The target is the Holliday junction ATP-dependent DNA helicase from Pseudomonadota.

Target sequence: MSMPEGFDYMDRKLLLAVIDKFFGGPVGLDNLAAAIGEERETIEDVLEPYLIQQGFLQRTPRGRMATTRAWNHFGITPPEMP

Starting minibinder sequence: DREIEELKAHLLEMAKNFARRVADELRRQDPGLTRAELRAKTLAYLYSWFDAVDKLPAARKYYSRGFTPAAMQRFIDRNVGRIVDEVLDMPPQ

This is the structural model for those sequences.
């Protein structure tokens, strides 16, 4: 399964953690940092902006969530949302 | 199996977080929903969430460790009503 141009290993690791370890989220920054072994600043300032720009990740008041595009990337019909 | 119990607890926590997001959005979209209507709708969305989660590679770990699909369905059925009721008793955000 190919990723969009510009994804490096860490971008993929972050997205995979959100969707596969946290079932699409919401997941807080501290929990995400612990899960992938990165500092919060690296996640928030370096990794997340790209994934958000590309439409794979979103920030919500309760934490980070995988978008419809992320679920579709894994070949899974996204959970329904009202 | 301690790892299975940890996975169950984590799954319930994430299910609750999802249900809370759904209930909050349903209330925002239609403040006139009765509690019974809100409960039924939230529960339906939560089952949809489990359908998606069950297709993820990580979810398959508990199947491979002897937590059968039948056992998983019983676990879901035992817990989702309580989860939704707990969520509906929380104040909206």
């Amino acid at each position: 399964m190919s990723m969009p141009e510009g994804f490096d290993y860490m971008d993929r690791k972050l997205l995979l953690a959100v969707i596969d370890k946290f079932f699409g989220g919401p997941v807080g920054l501290d929990n995400l940092a612990a899960a992938i072994g990165e500092e919060r600043e690296t996640i928030e300032d370096v990794l997340e902006p790209y994934l958000i720009q590309q439409g794979f990740l979103q920030r919500t008041p309760r934490g980070r969530m995988a978008t419809t595009r992320a679920w579709n990337h894994f070949g899974i019909t996204p959970p329904e949302m009202p | 199996d301690r790892e299975i119990e940890e996975l169950k607890a984590h799954l319930l926590e994430m299910a609750k977080n999802f249900a809370r997001r759904v209930a909050d959005e349903l209330r925002r979209q239609d403040p006139g929903l009765t509690r019974a209507e809100l409960r039924a709708k939230t529960l339906a969305y939560l089952y949809s969430w489990f359908d998606a989660v069950d297709k993820l590679p990580a979810a398959r770990k508990y199947y491979s460790r002897g937590f059968t699909p039948a056992a998983m369905q019983r676990f879901i059925d035992r817990n989702v009503g309580r989860i939704v009721d707990e969520v509906l008793d929380m104040p909206p955000q």

Every structure and binding outcome here comes from computation, and none has been measured experimentally.

The first mutant carries A58S, and its predicted binding improves over the starting design. In the binder's third helix, Ala58 hydrogen-bonds to target Asp20 through its backbone alone. Serine keeps that bond and adds hydrogen bonds to both the side chain and the backbone of Asp20. A small hydroxyl suits a neighbouring carboxylate, which probably outweighs some packing lost along the binder's first helix. This mutant becomes the working design.

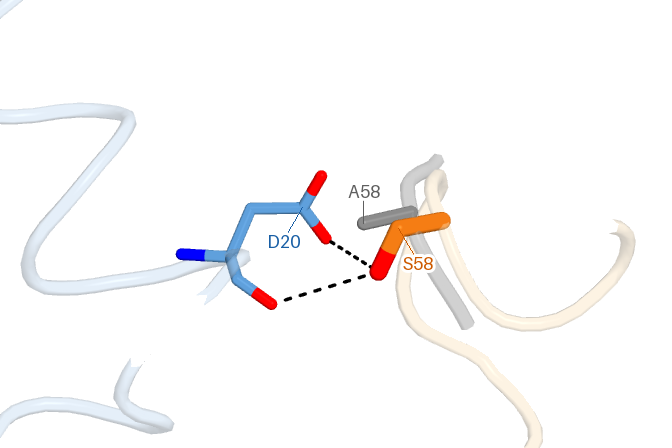
A58S is shown beside target Asp20, with the old side chain in gray, the new one in orange and the target in blue. These views use one predicted model apiece and draw its polar contacts as dashes; the text counts only contacts that most of the models share.

Together, R20P and E25P greatly weaken predicted binding. Binder Arg20 and Glu25 lie in the first helix, against target Arg62 and Pro82 respectively, and the mutant cannot be placed reliably on the target. Proline lacks the amide hydrogen that a helix needs, so I suspect a disrupted helix. Neither mutation is kept.

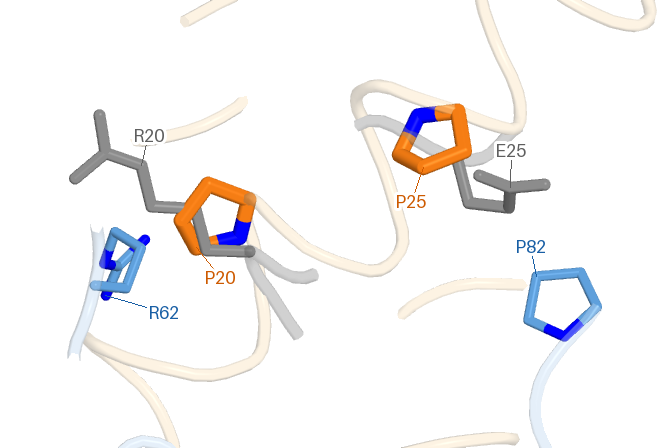
R20P and E25P are overlaid on the earlier design's pose, near target Arg62 and Pro82.

After L7F and F18W, the binder is expected to hold the target more tightly than the working design does. Both sit in the first helix. Binder Leu7 has no steady partner, whereas phenylalanine reaches target Phe23. Tryptophan at 18 keeps the old ring's contacts with target Pro79 and Met81 and extends to Met65, while binder Ser48 regains its hydrogen bond to the backbone of target Glu80. The larger rings plausibly cover more hydrophobic surface, though the credit cannot be divided. Both are carried forward.

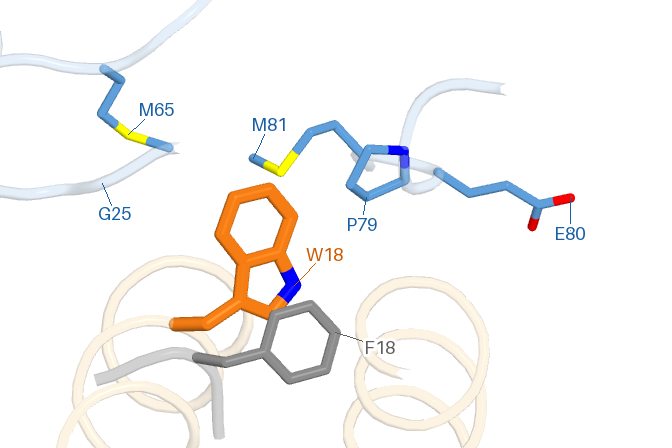
F18W is shown among target Met65, Pro79 and Met81.

The L56K mutant is judged far worse than the working design in modelled binding. Binder Leu56, in the loop after the second helix, nestles among target Ile19, Asp20, Phe23, Trp71 and Ile76. With lysine, no dependable bound arrangement emerges. Burying a charge in this largely hydrophobic pocket is the likely cost, and leucine stays.

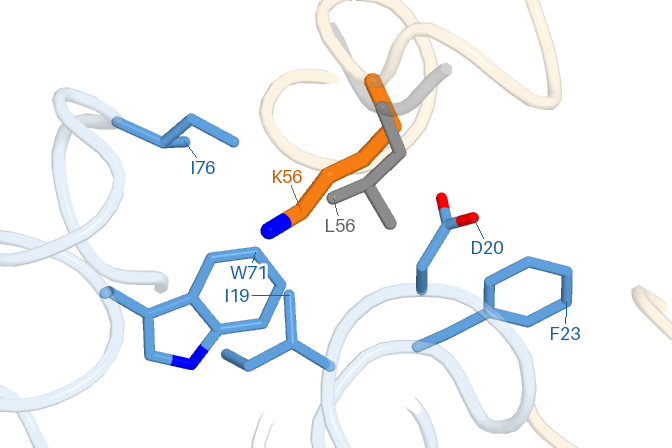
L56K is overlaid on the earlier design's pose, among target Ile19, Phe23, Trp71 and Ile76.

For V53I, predicted affinity is diminished. Valine and isoleucine both rest against target Phe23 from the binder's second helix, so the extra carbon finds no new partner. Elsewhere, binder Arg20 stops touching target Arg62. Crowding is possible, but the contacts do not really explain the loss. The working design keeps valine.

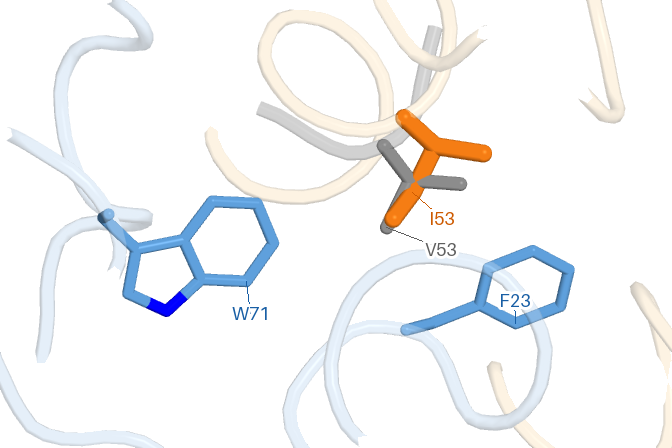
V53I is shown with target Phe23 and Trp71.

Computed binding deteriorates sharply after L56D and S58N. Binder Leu56 had filled the hydrophobic pocket and Ser58 had bonded to target Asp20, but this mutant has no trustworthy placement from which to read new contacts. Aspartate would bring a negative charge into greasy surroundings, close to that same acidic residue. This seems the likelier problem, although asparagine may contribute. Both are dropped.

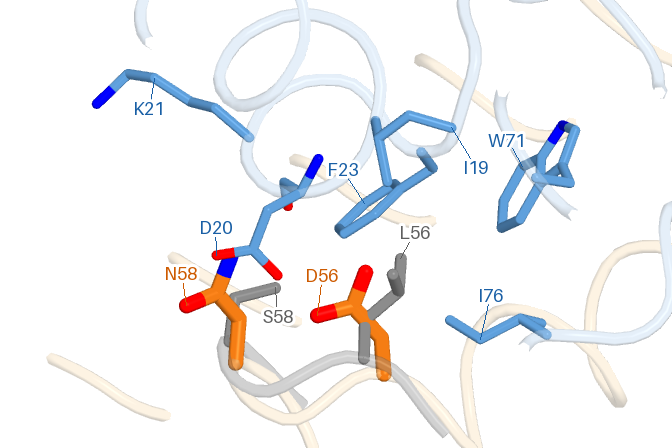
L56D and S58N are overlaid on the earlier design's pose, near target Ile19, Asp20, Phe23 and Trp71.

L11M has essentially no effect on predicted binding. In the first helix, binder Leu11 leans on target Phe23, which methionine only grazes. Binder Trp49 also loses its hydrogen bond to the backbone of that phenylalanine. The interface apparently tolerates some loosening here, but leucine is retained.

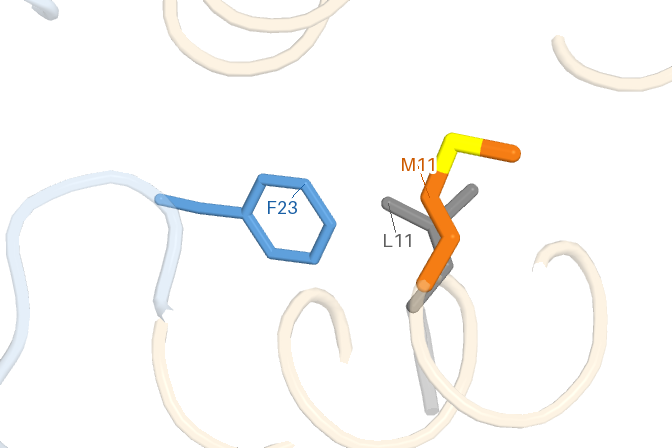
L11M is shown beside target Phe23.

With A52L, the binder is predicted to grip the target more loosely than the working design does. Binder Ala52, in the second helix, fits against target Trp71 and Pro79, and leucine meets the same partners. However, binder Trp18 trades target Met65 for Glu80, and binder Ser48 loses its bond to the Glu80 backbone. I read this as excess bulk in a snug spot, displacing the neighbours. Alanine stays.

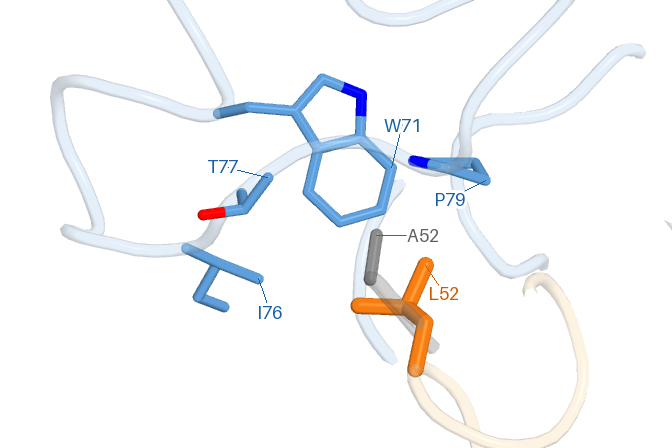
A52L is shown with target Trp71, Ile76, Thr77 and Pro79.

The mutant combining F7N and V53M is judged worse in computed binding. Asparagine at binder position 7 gives up the ring's contact with target Phe23, while methionine at 53 keeps its own contact there and also reaches target Pro79. The salt bridge from binder Asp24 to target Arg62 disappears, as does the contact of binder Trp18 with target Met65. Lost aromatic packing or added bulk could be responsible, and neither mutation is adopted.

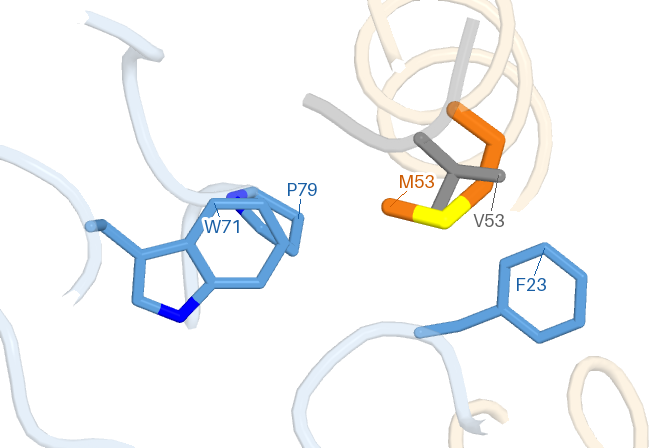
V53M is shown with target Phe23, Trp71 and Pro79.

With Q93D, predicted affinity is retained. The binder's last residue exchanges a hydrogen bond to target Arg62 for a salt bridge. The charges are complementary, but at a presumably mobile, solvated chain end the pairing may be worth little more than the neutral bond. Glutamine remains.

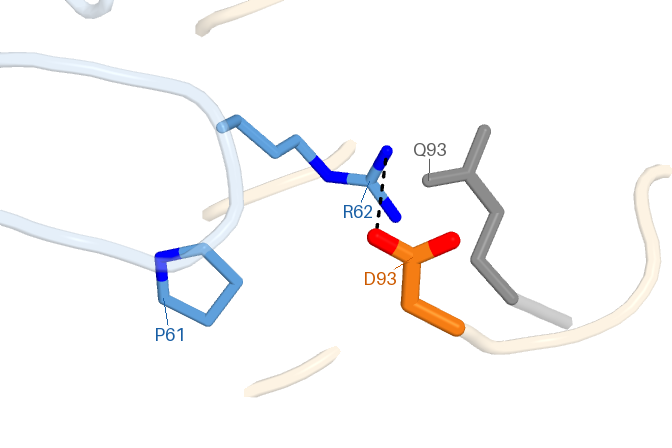
Q93D is shown near target Pro61 and Arg62.

Modelled binding improves after R21W. In the first helix, binder Arg21 lies against target Met65 and Met81. Tryptophan keeps both and adds target Pro26, Thr60 and Pro82. Its broad indole appears well matched to this mostly nonpolar surface, and removing a positive charge near target Arg62 may also help. The mutation joins the working design.

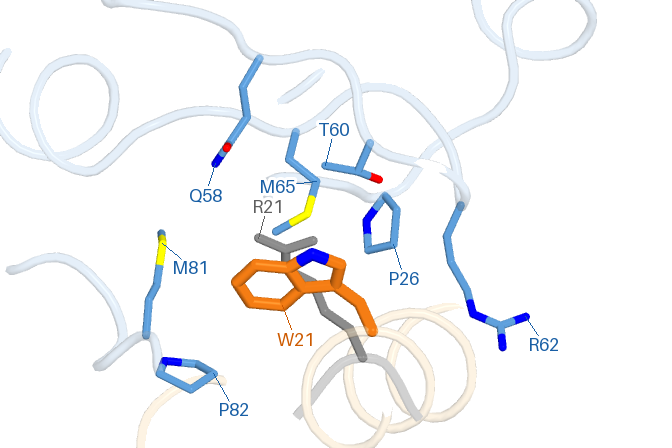
R21W is shown among target Pro26, Thr60, Arg62, Met65, Met81 and Pro82.

W21L with Y45V weakens predicted binding. Of the surface that binder Trp21 covers, leucine reaches only target Met65. In the second helix, binder Tyr45 lies along target Glu80, Met81 and Pro82, whereas valine merely brushes Glu80 and Pro82. Both replacements are hydrophobic but seem too short to span the gap. Their effects cannot be separated, and both are set aside.

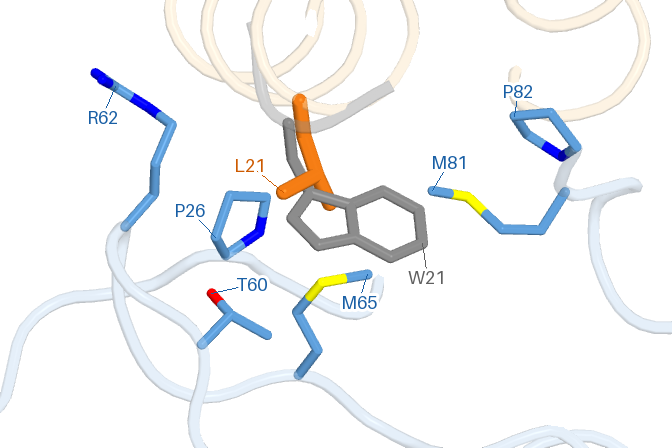
W21L is shown among target Pro26, Thr60, Met65, Met81 and Pro82.

After W18M and D24W, the binder's expected hold is looser than the working design's. Methionine at binder position 18 keeps target Met65 and gains Pro26, but leaves Pro79 and Met81. Tryptophan at 24 swaps the salt bridge with target Arg62 for contact with Pro61. Binder Trp21 also loses target Pro26 and Pro82, and fresh contacts elsewhere with the target's tail apparently fail to compensate. Either mutation could be at fault, and neither is kept.

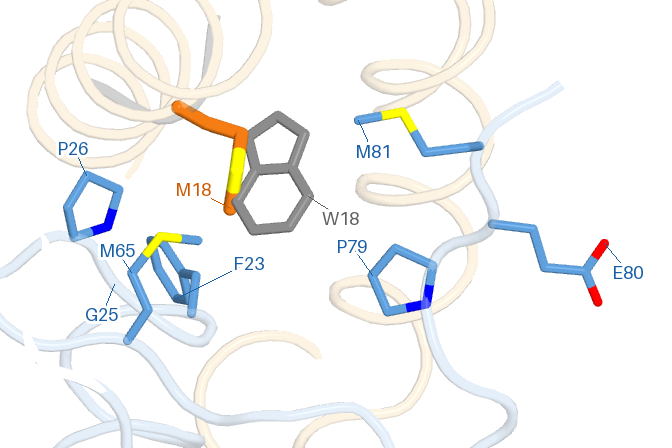
W18M is shown among target Pro26, Met65, Pro79 and Met81.

Set against the working design, V53F is judged worse in predicted binding. The new ring touches target Phe23, as valine does, but binder Ala52 loses target Pro79, and binder Leu56 loses target Ile19 and Trp71. Phenylalanine probably acts as a wedge, lifting its neighbours off the hydrophobic patch. Valine again stays.

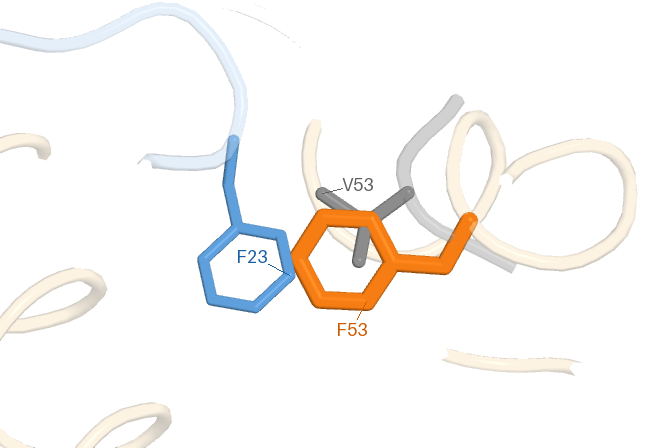
V53F is shown beside target Phe23.

For D24N, computed affinity is preserved. Binder Asp24 forms a salt bridge from the first helix to target Arg62, while asparagine finds no lasting partner. The bridge therefore seems to contribute little, perhaps because water competes for both charges. The working design keeps aspartate.

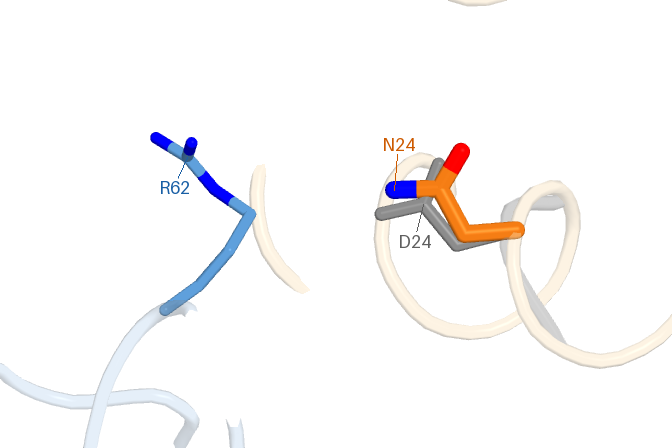
D24N is shown near target Arg62.

Predicted binding remains comparable after Q29V and Y45M. Valine removes the hydrogen bond from binder Gln29, in the first helix, to the backbone of target Pro82. Methionine at 45 is long enough to preserve the tyrosine's contacts with target Glu80, Met81 and Pro82. This suggests that neither the bond nor the ring is essential, though the pair is not carried forward.

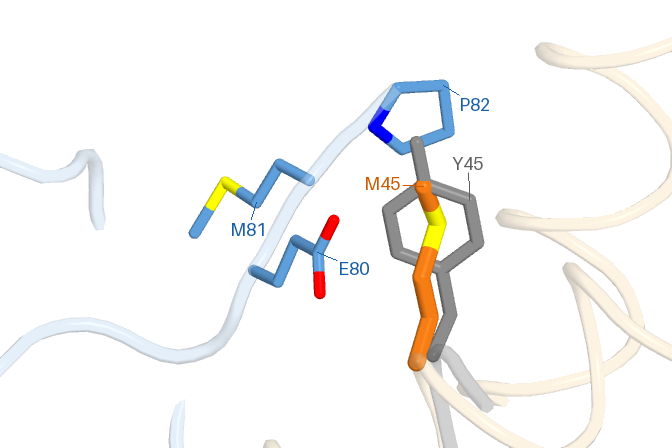
Y45M is shown along target Glu80, Met81 and Pro82.

Y45E with L56R severely weakens modelled binding. The complex is too uncertain to assign new contacts. Glutamate would replace binder Tyr45 with a like charge beside target Glu80, and arginine would put a charged group where binder Leu56 meets target Ile19, Phe23 and Trp71. The latter echoes the lysine result, although both mutations may hurt. Both are discarded.

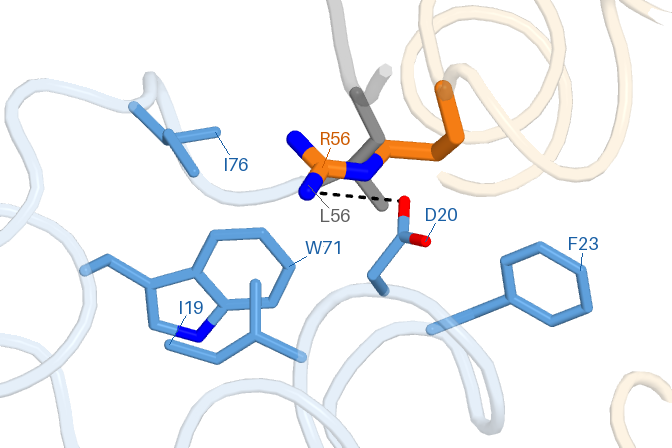
L56R is overlaid on the earlier design's pose, among target Ile19, Phe23, Trp71 and Ile76.

After W21K and Y45S, the binder is predicted to hold on about as tightly as the working design does. Lysine at 21 retains target Pro26, Thr60, Met65 and Met81, losing Pro82 but touching Arg62. Serine at 45 exchanges the tyrosine's packing for a hydrogen bond to the backbone of target Glu80, and binder Val22 gains target Met81. The lysine's long aliphatic stem may stand in for much of the indole, with the new bond offsetting lost packing. The working design is unchanged.

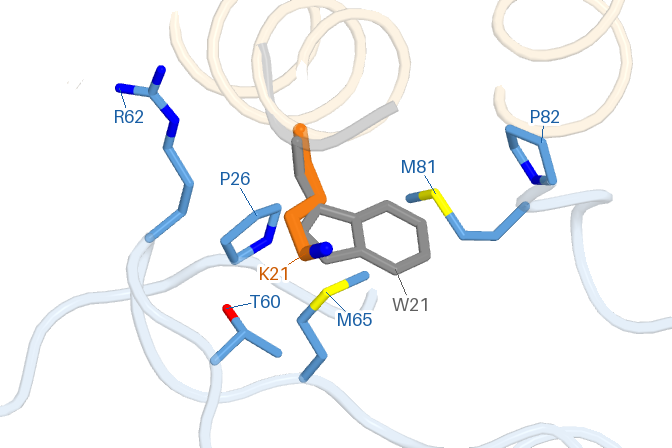
W21K is shown among target Pro26, Thr60, Arg62, Met65 and Met81.

The F7Y mutant is judged equivalent in computed binding. Either ring at binder position 7 rests on target Phe23, and the added hydroxyl makes no new bond, so the shared aromatic surface is probably what matters. Phenylalanine is kept.

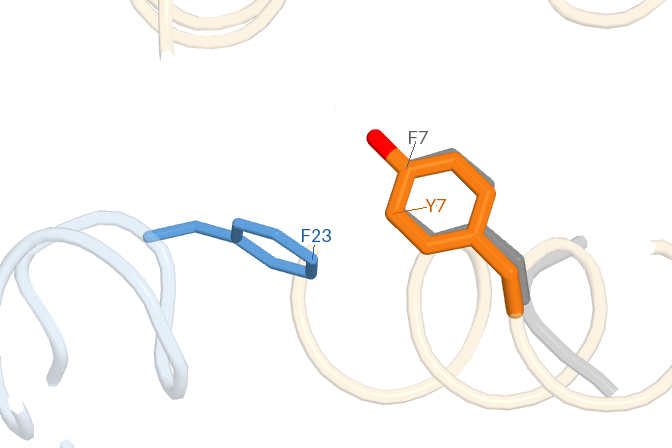
F7Y is shown beside target Phe23.

The best design overall carries L7F, F18W, R21W and A58S. It is predicted to bind far better than the starting design, with a confidently modelled interface.

Final sequence: DREIEEFKAHLLEMAKNWARWVADELRRQDPGLTRAELRAKTLAYLYSWFDAVDKLPSARKYYSRGFTPAAMQRFIDRNVGRIVDEVLDMPPQ

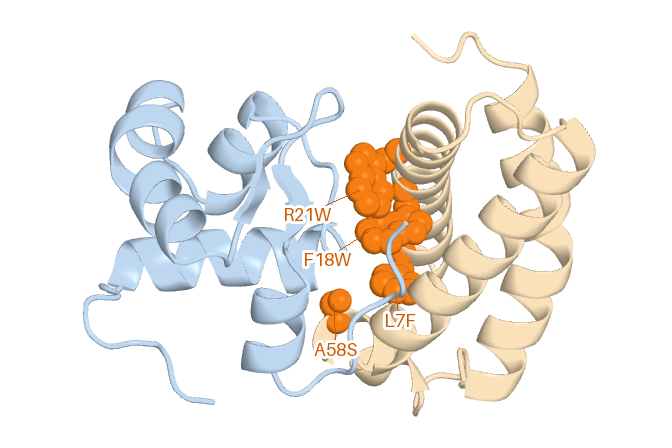
The whole final complex is shown with the target in pale blue, the binder in pale orange and the side chains that differ from the start as orange spheres.

The predictions favor a binder that covers two largely hydrophobic regions of this target. Around target Ile19, Phe23, Trp71 and Ile76, they favor leucine at binder position 56, with small residues nearby: alanine at 52 and valine at 53. Phenylalanine or tyrosine at binder position 7 reaches target Phe23, and serine at 58 supplies hydrogen bonds to target Asp20 at the edge of the patch.

Across target Pro26, Met65 and the tail from Pro79 to Pro82, they favor broad coverage. Tryptophan at binder position 21 is the clearest case, although lysine there does comparably when paired with serine at 45. Tryptophan also suits position 18, but its gain is seen only alongside L7F. Binder position 45 accepts tyrosine or, in the pairs tried, methionine or serine. Salt bridges to target Arg62 from binder positions 24 and 93 make little predicted difference.

The predictions argue against a charge at binder position 56, extra bulk at 52 or 53, shorter branched side chains at 21 and 45 together, and prolines within the first helix.